The target was a eukaryotic peptidyl-prolyl cis-trans isomerase.

Target sequence: MFGPTATASHVLVKDRARAEALKAEIEADVAGGAPLRAKFARVAEQHSTCPSAKKGGELGAFKPGQMVKEFDAVVFSGEIGAVLGPVDTQFGSHLILVTDREEAKK

Starting minibinder sequence: SEDEEVSEEELQRLLREAVRIYEEEGVDPTEAIERVVEEYRRRKGIRSENTTYRIMFNLELRFARYLEEKEER

The two are predicted to dock like this:
Amino acid sequence: MFGPTATASHVLVKDRARAEALKAEIEADVAGGAPLRAKFARVAEQHSTCPSAKKGGELGAFKPGQMVKEFDAVVFSGEIGAVLGPVDTQFGSHLILVTDREEAKK
Amino acid sequence: SEDEEVSEEELQRLLREAVRIYEEEGVDPTEAIERVVEEYRRRKGIRSENTTYRIMFNLELRFARYLEEKEER
């Protein structure tokens, strides 16, 4: 059966203060005209400790329960096209960018 | 459906292999993870891209933890 699907990217860093600083940087640059997706990807490449950093933090498409639980609430209810987080997990602090979300109906 | 969860025990086994490849062969973490997941999915007959991606994501998070701990030494 079908469920909702979200497409997102993330930046993983060591602690919340670092994540908050990067979020502020991204938001400031975007307010100044930088393309959000490109800036987020650049920050992921430069700062994320996750191997996905080499792909701009791209996580691809996934369903609830396919990631860590703390992600689900943010990814499936958060604003598309905004920098979400920081979200704390046992792995560190995450910034999340949801680029698409599809509600499944069947 | 091939959406079964991979146990923490299996994830730790896969992580150890990816770390071994990274350390011994000098490939970057992404390549190490891709090799381990490809071998695992072939061995288990996993065809689902969603399942493959879930395994990769869960390994990526655990590998990031390993790298942070290594840098603190």

All structures were computed, and whether a mutation strengthened, weakened or preserved binding was likewise predicted rather than measured.

## Mutant 1

L61P altered the third helix of the starting binder, the first reference, which had no reliable docked pose and hence no assignable contacts. The mutation produced weaker predicted binding. The pose remained uncertain, although proline's tendency to disrupt helices offered a plausible explanation.

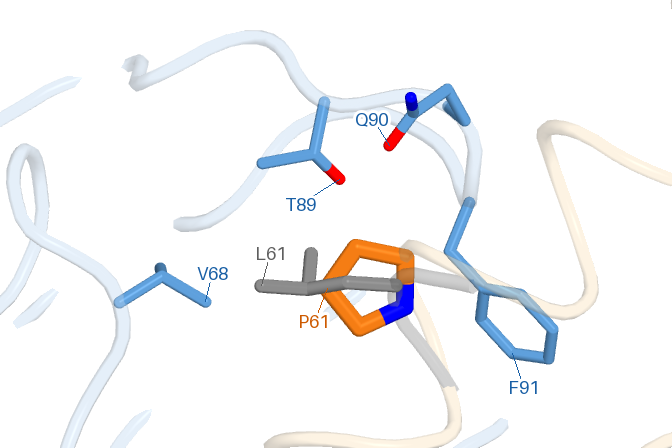
L61P near target Val68, Thr89, Gln90 and Phe91, with the old binder superposed on the new pose (old side chain gray, new orange, target blue). Here and below, any dashes link polar atoms that lie close in one sampled model; the text goes by what most predictions agree on, which may be fewer bonds.

## Mutant 2

D28M changed a binder loop, P29L the second helix, and N50Q and E60D the third, all at positions without established contacts. With these mutations present, the binder's modelled hold loosened. No dependable pose emerged to explain the loss.

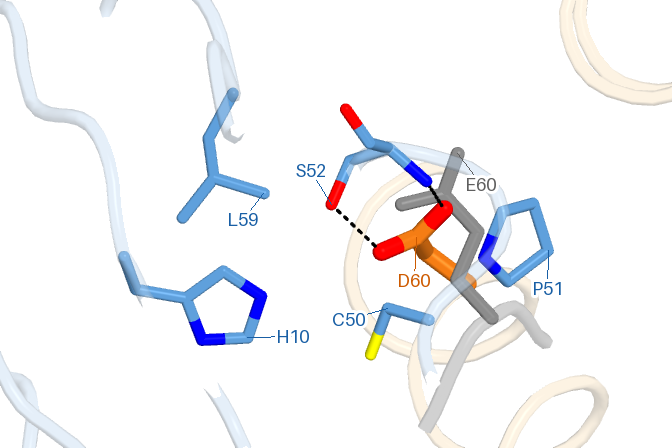
E60D beside target His10, Cys50, Pro51, Ser52 and Leu59.

## Mutant 3

I33V in the second helix accompanied Y53Q, N58P and L61F in the third, again with no known contacts. In this mutant, predicted binding was weaker than in the reference. Docking stayed unresolved. A mid-helix proline may have hurt, but its effect was not isolated.

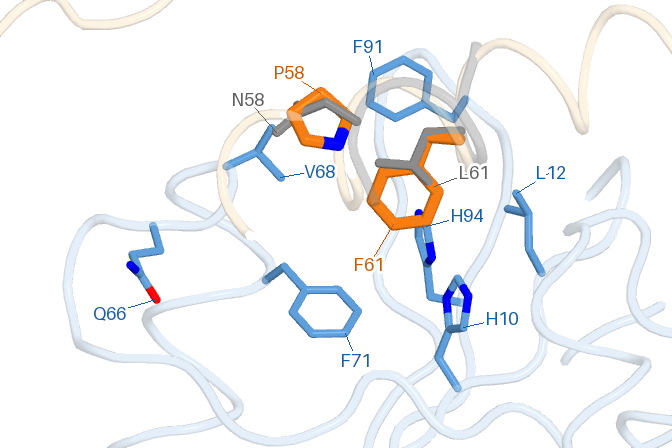
L61F and N58P with target His10, Gln66, Val68, Phe91 and His94.

## Mutant 4

L61A shortened binder Leu61, whose partners were still undefined. The result was weaker computed binding, again without a trustworthy pose. Because alanine suits helices, the loss suggested that the leucine side chain itself was useful.

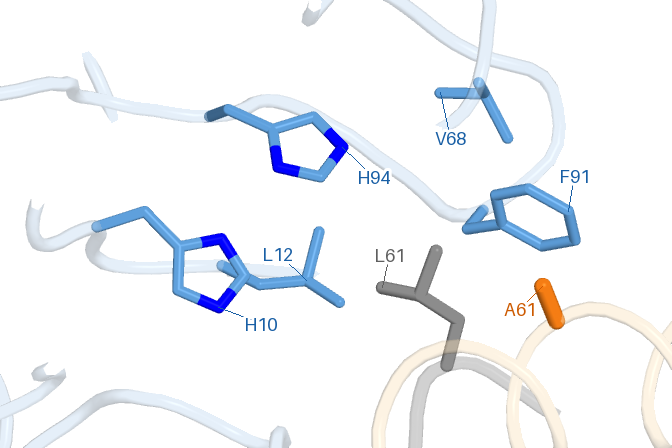
L61A near target His10, Leu12, Val68, Phe91 and His94.

## Mutant 5

T30F replaced a second-helix threonine that had no assignable partner. Once it was present, the predicted hold tightened greatly, and this mutant became the reference. The binder now docked convincingly, with Phe30 against target Pro51, Ser52 and Lys55. The large ring probably anchored it by covering the proline and the hydrocarbon part of the lysine.

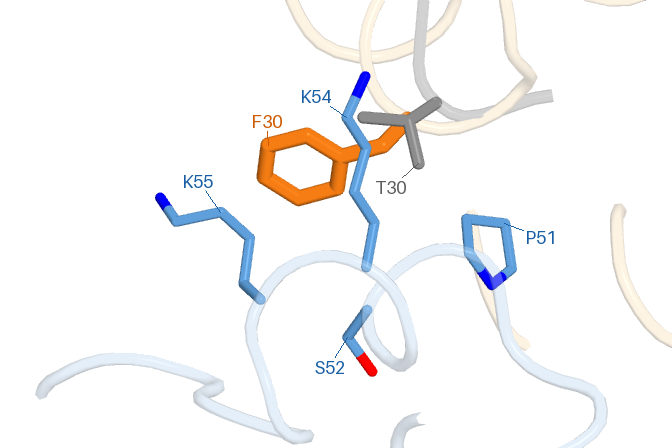
T30F with target Pro51, Ser52, Lys54 and Lys55.

## Mutant 6

N50S and R54A shrank two third-helix residues. Binder Asn50 had hydrogen-bonded to the backbone of target Ala61 and touched Lys63, while binder Arg54 had rested on target Gln66. Modelled binding was stronger than in the reference, and both mutations were carried forward.

Ser50 hydrogen-bonded to target Gln66, and Ala54 lay against target Phe62 and Gln66. Smaller side chains may have let the helix settle against this loop. The gain came even though binder Glu60 lost its hydrogen bonds to target His10 and Ser52.

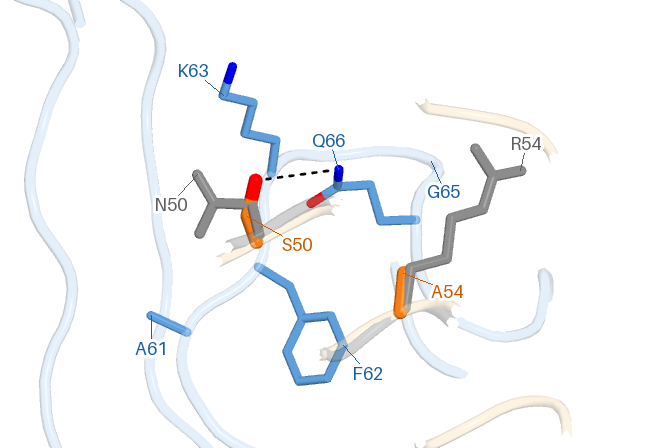
N50S and R54A with target Ala61, Phe62, Lys63 and Gln66.

## Mutant 7

Y53A, M56K, E60M and E68Q all lay in the third helix. Binder Tyr53 had touched target Gly60, Ala61 and Phe62, and Met56 had no lasting partner. Binder Glu60 had contacted target Pro51, and Glu68 had formed a salt bridge with target Lys14. Together the mutations produced tighter predicted binding and defined the new reference.

Met60 packed against target Cys50, Pro51 and Ser52, and binder Phe57 reached target His10. Ala53 retained contact with target Phe62, Gln68 touched target Lys14 without the salt bridge, and Lys56 stayed unengaged. Replacing a carboxylate that had lost its hydrogen bonds with a nonpolar chain plausibly helped, although no mutation was tested alone.

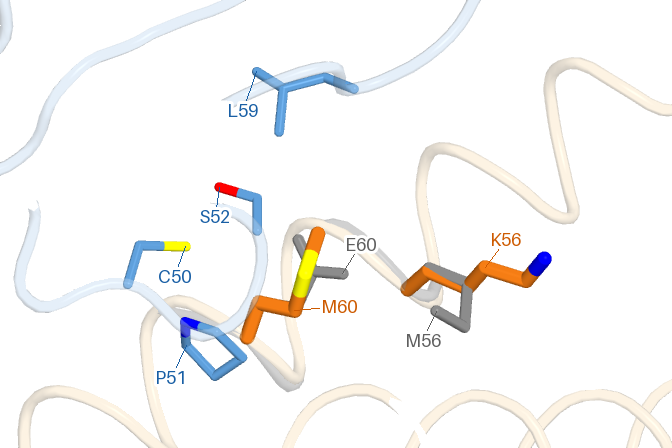
E60M and M56K with target Cys50, Pro51, Ser52 and Leu59.

## Mutant 8

I33T and A54G altered binder residues that touched target Pro51, and target Phe62 and Gln66, respectively. With both present, the computed hold stayed about the same, and the reference was kept. Thr33 made no persistent contact and Gly54 only grazed the alanine's partners. A new hydrogen bond from binder Asn58 to the target Gln66 backbone may have compensated.

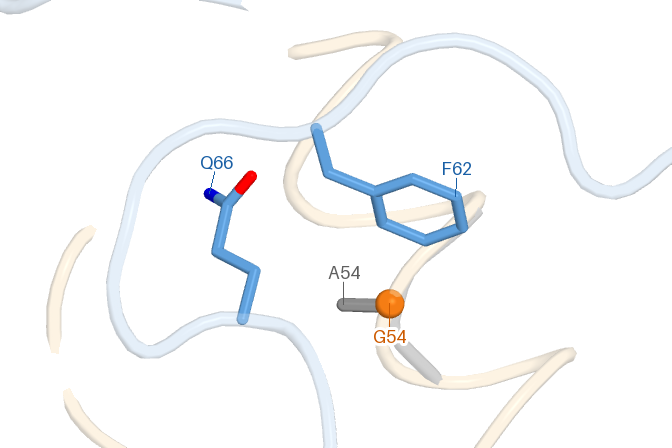
A54G beside target Phe62 and Gln66.

## Mutant 9

S50Y enlarged a binder serine that touched target Phe62 and hydrogen-bonded to Gln66. Predicted binding was about as strong as in the reference, which stood. Tyr50 spread across target Thr5, Ala61, Phe62 and Lys63, apparently trading the hydrogen bond for packing of similar value. Small size was therefore not essential here.

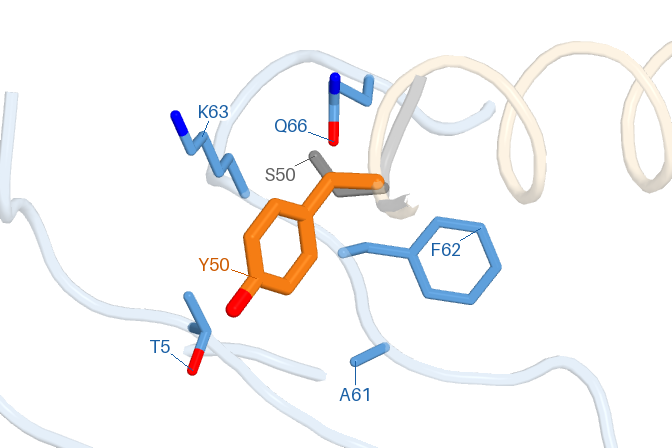
S50Y with target Thr5, Ala61, Phe62, Lys63 and Gln66.

## Mutant 10

D28E, A53K, M60R and Q68V were combined. Binder Asp28 had brushed target Lys54, Ala53 had touched target Phe62, Met60 had covered target Cys50 to Ser52, and Gln68 had met target Lys14. The set produced much weaker predicted binding.

Glu28 gained a salt bridge to target Lys54, and Lys53 and Val68 kept their predecessors' partners. Arg60, however, retained only target Pro51, and binder Phe57 left target His10. A bulky, charged group in methionine's place was a likely but unproven cause.

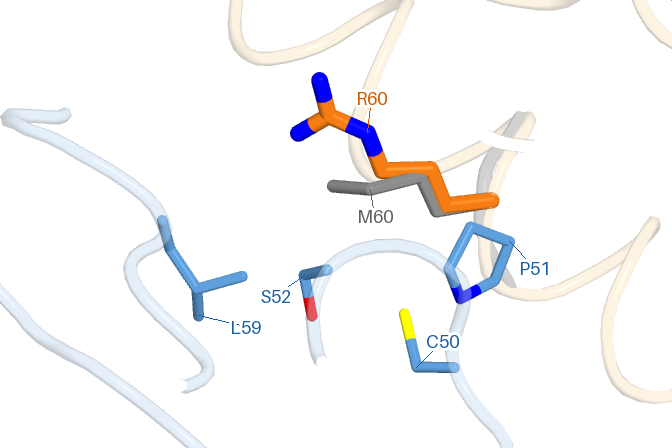
M60R with target Cys50, Pro51, Ser52 and Leu59.

## Mutant 11

L61F, this time alone, replaced the binder leucine resting on target Phe91. With it present, the modelled hold loosened sharply. Phe61 reached target His10, Cys50, Val68, Phe71, Phe91 and His94, but binder Ala54 lost target Phe62 and binder Phe57 lost target His10. The ring probably crowded the pocket and displaced its neighbours, so more contacts did not mean a better fit.

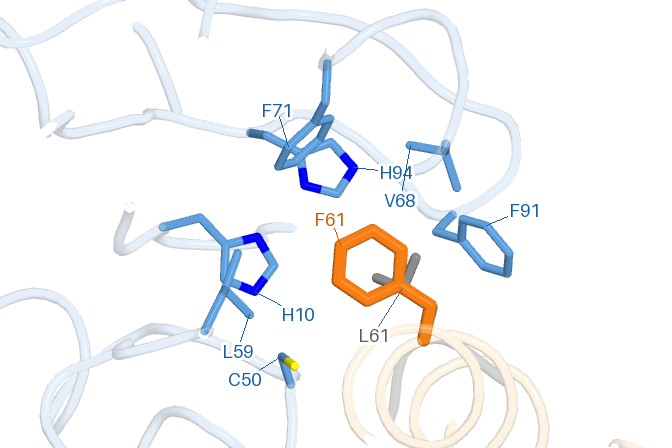
L61F among target His10, Cys50, Val68, Phe71, Phe91 and His94.

## Mutant 12

E31M changed a second-helix glutamate with no stable target contact. In this mutant, computed binding roughly matched the reference, which was retained. Met31 only skimmed target Lys54, consistent with a peripheral position.

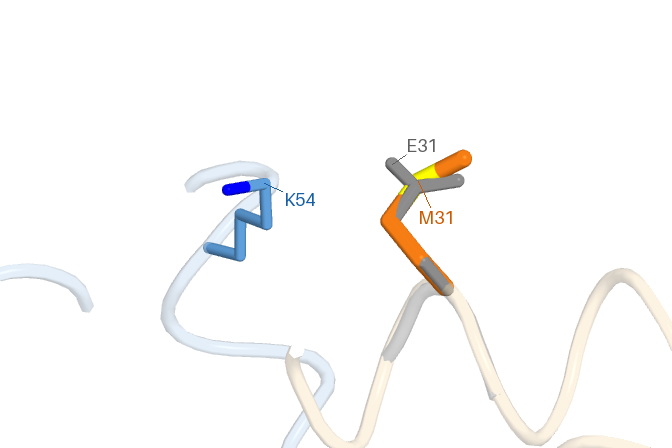
E31M near target Lys54.

## Mutant 13

F30V, S50N, M60R and L61N all altered interface residues. Binder Phe30 had covered target Pro51, Lys54 and Lys55, and Ser50 had engaged target Phe62 and Gln66. Binder Met60 had lain on target Cys50 to Ser52, and Leu61 on target Phe91. The combination yielded far weaker predicted binding. No reliable pose survived, probably because several hydrophobic anchors were shrunk or made polar at once.

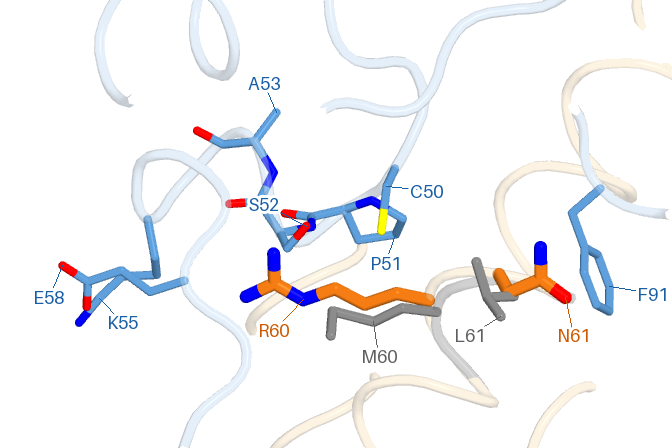
M60R and L61N, superposed on the reference pose, with target Cys50, Pro51, Ser52 and Phe91.

## Mutant 14

M60L replaced the binder methionine on target Cys50 to Ser52, and R65Y replaced a binder arginine that hydrogen-bonded to target Gln90 and packed against Phe91. With this pair, the predicted hold loosened.

Leu60 no longer reached target Ser52, and Tyr65 made only glancing contact with the arginine's partners. Binder Phe30 picked up target Ser52, but binder Ile33 and Phe57 lost target Pro51 and His10, respectively. Either the branched leucine or the missing hydrogen bond could have been responsible.

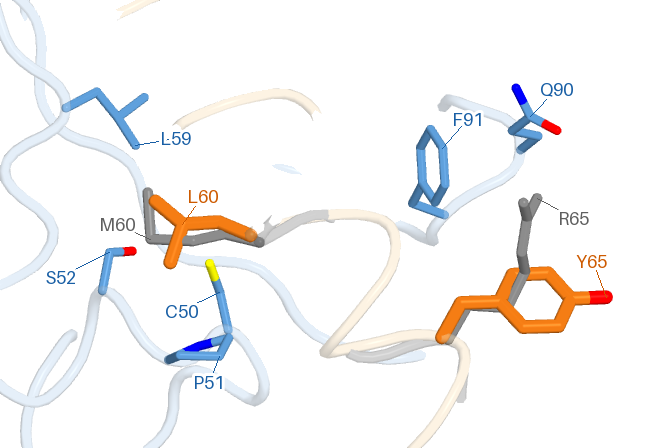
M60L and R65Y with target Cys50, Pro51, Ser52, Gln90 and Phe91.

## Mutant 15

F30T restored threonine in place of the binder ring on target Pro51, Lys54 and Lys55, while L61Q replaced the leucine on target Phe91. Modelled binding was much weaker than in the reference. Docking again became uncertain, consistent with an anchoring role for Phe30, although the polar Gln61 may have contributed.

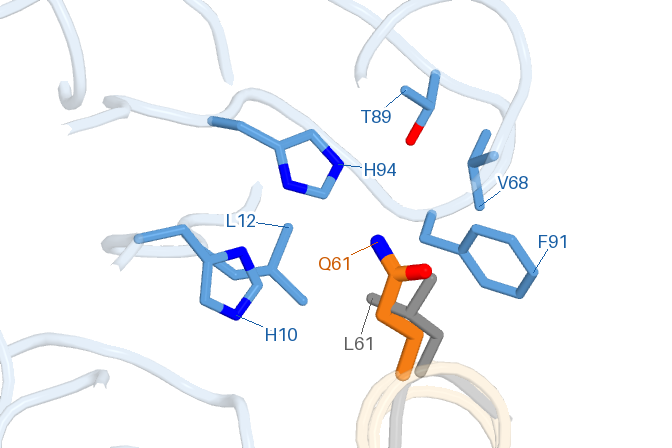
L61Q, superposed on the reference pose, near target His10, Leu12, Val68, Phe91 and His94.

## Mutant 16

D28H, R62T, A64G and Q68F were introduced together. Binder Asp28 had grazed target Lys54, Arg62 had touched target Phe91, and Gln68 had touched target Lys14. Binder Ala64 had lain lightly against target Leu12, Thr49, Cys50 and Pro51. The mutations produced much weaker predicted binding.

His28, Thr62 and Phe68 kept the same partners, and Gly64 brushed only target Thr49 and Pro51. These modest changes did not explain so large a loss, though glycine and threonine may have destabilized the helix.

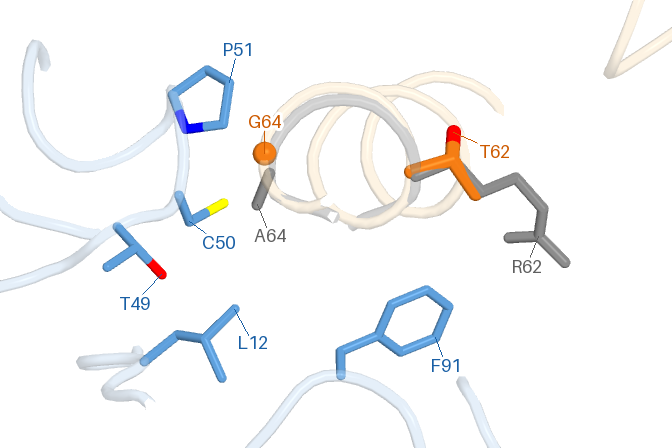
A64G and R62T with target Leu12, Thr49, Cys50, Pro51 and Phe91.

## Mutant 17

N58H changed a binder asparagine that lightly touched target Gln66 and Val68, and Q68Y changed the glutamine against target Lys14. With both present, the computed hold was essentially unchanged, and the reference stood. His58 hydrogen-bonded to the target Gln66 backbone and packed on Val68, while Tyr68 hydrogen-bonded to target Lys14. Binder Phe57 lost target His10, perhaps offsetting these gains.

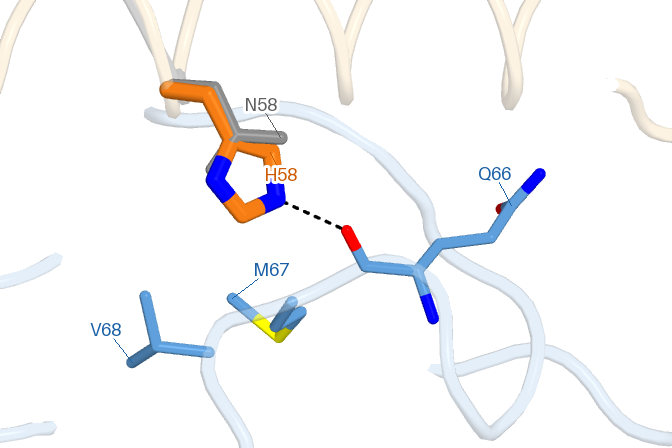
N58H with target Gln66, Met67 and Val68.

## Final design

The best design was mutant 7, carrying T30F, N50S, Y53A, R54A, M56K, E60M and E68Q. It had a well-defined modelled interface and far stronger predicted binding than the starting binder.

Final sequence: SEDEEVSEEELQRLLREAVRIYEEEGVDPFEAIERVVEEYRRRKGIRSESTTAAIKFNLMLRFARYLQEKEER

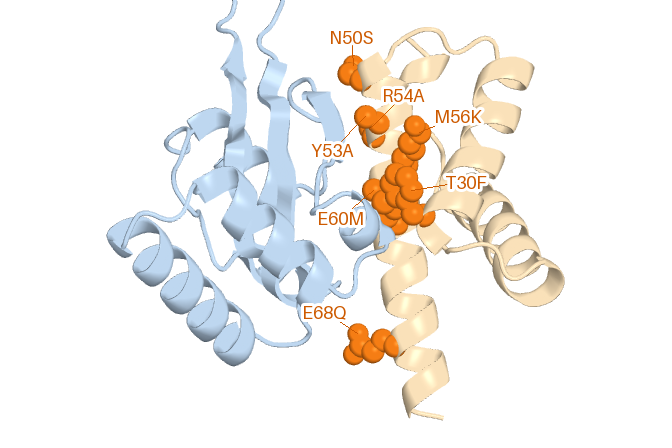
The final complex, with the target pale blue, the binder pale orange and side chains differing from the start as orange spheres.

The predictions favored a largely hydrophobic interface. Target Pro51 was surrounded by binder Pro29, Phe30, Ile33, Met60 and Phe63, and the aromatic ring at position 30 was the only gain traced to a single mutation. Binder Phe57, which was never varied, lay against target His10, Leu59, Phe62, Met67 and Phe71. Flexible, uncharged methionine appeared to suit binder position 60, and leucine outperformed proline, alanine and phenylalanine at 61, beside target Phe91.

Against target Phe62 and Gln66, the favored designs had alanine at binder positions 53 and 54, while 50 accepted serine or tyrosine. Binder Arg65 supplied a hydrogen bond to target Gln90, and positions 31 and 68 seemed more permissive. The predictions argued against shrinking binder Phe30 or enlarging Leu61 and, less directly, against arginine at 60, polar residues at 61 and proline within the third helix.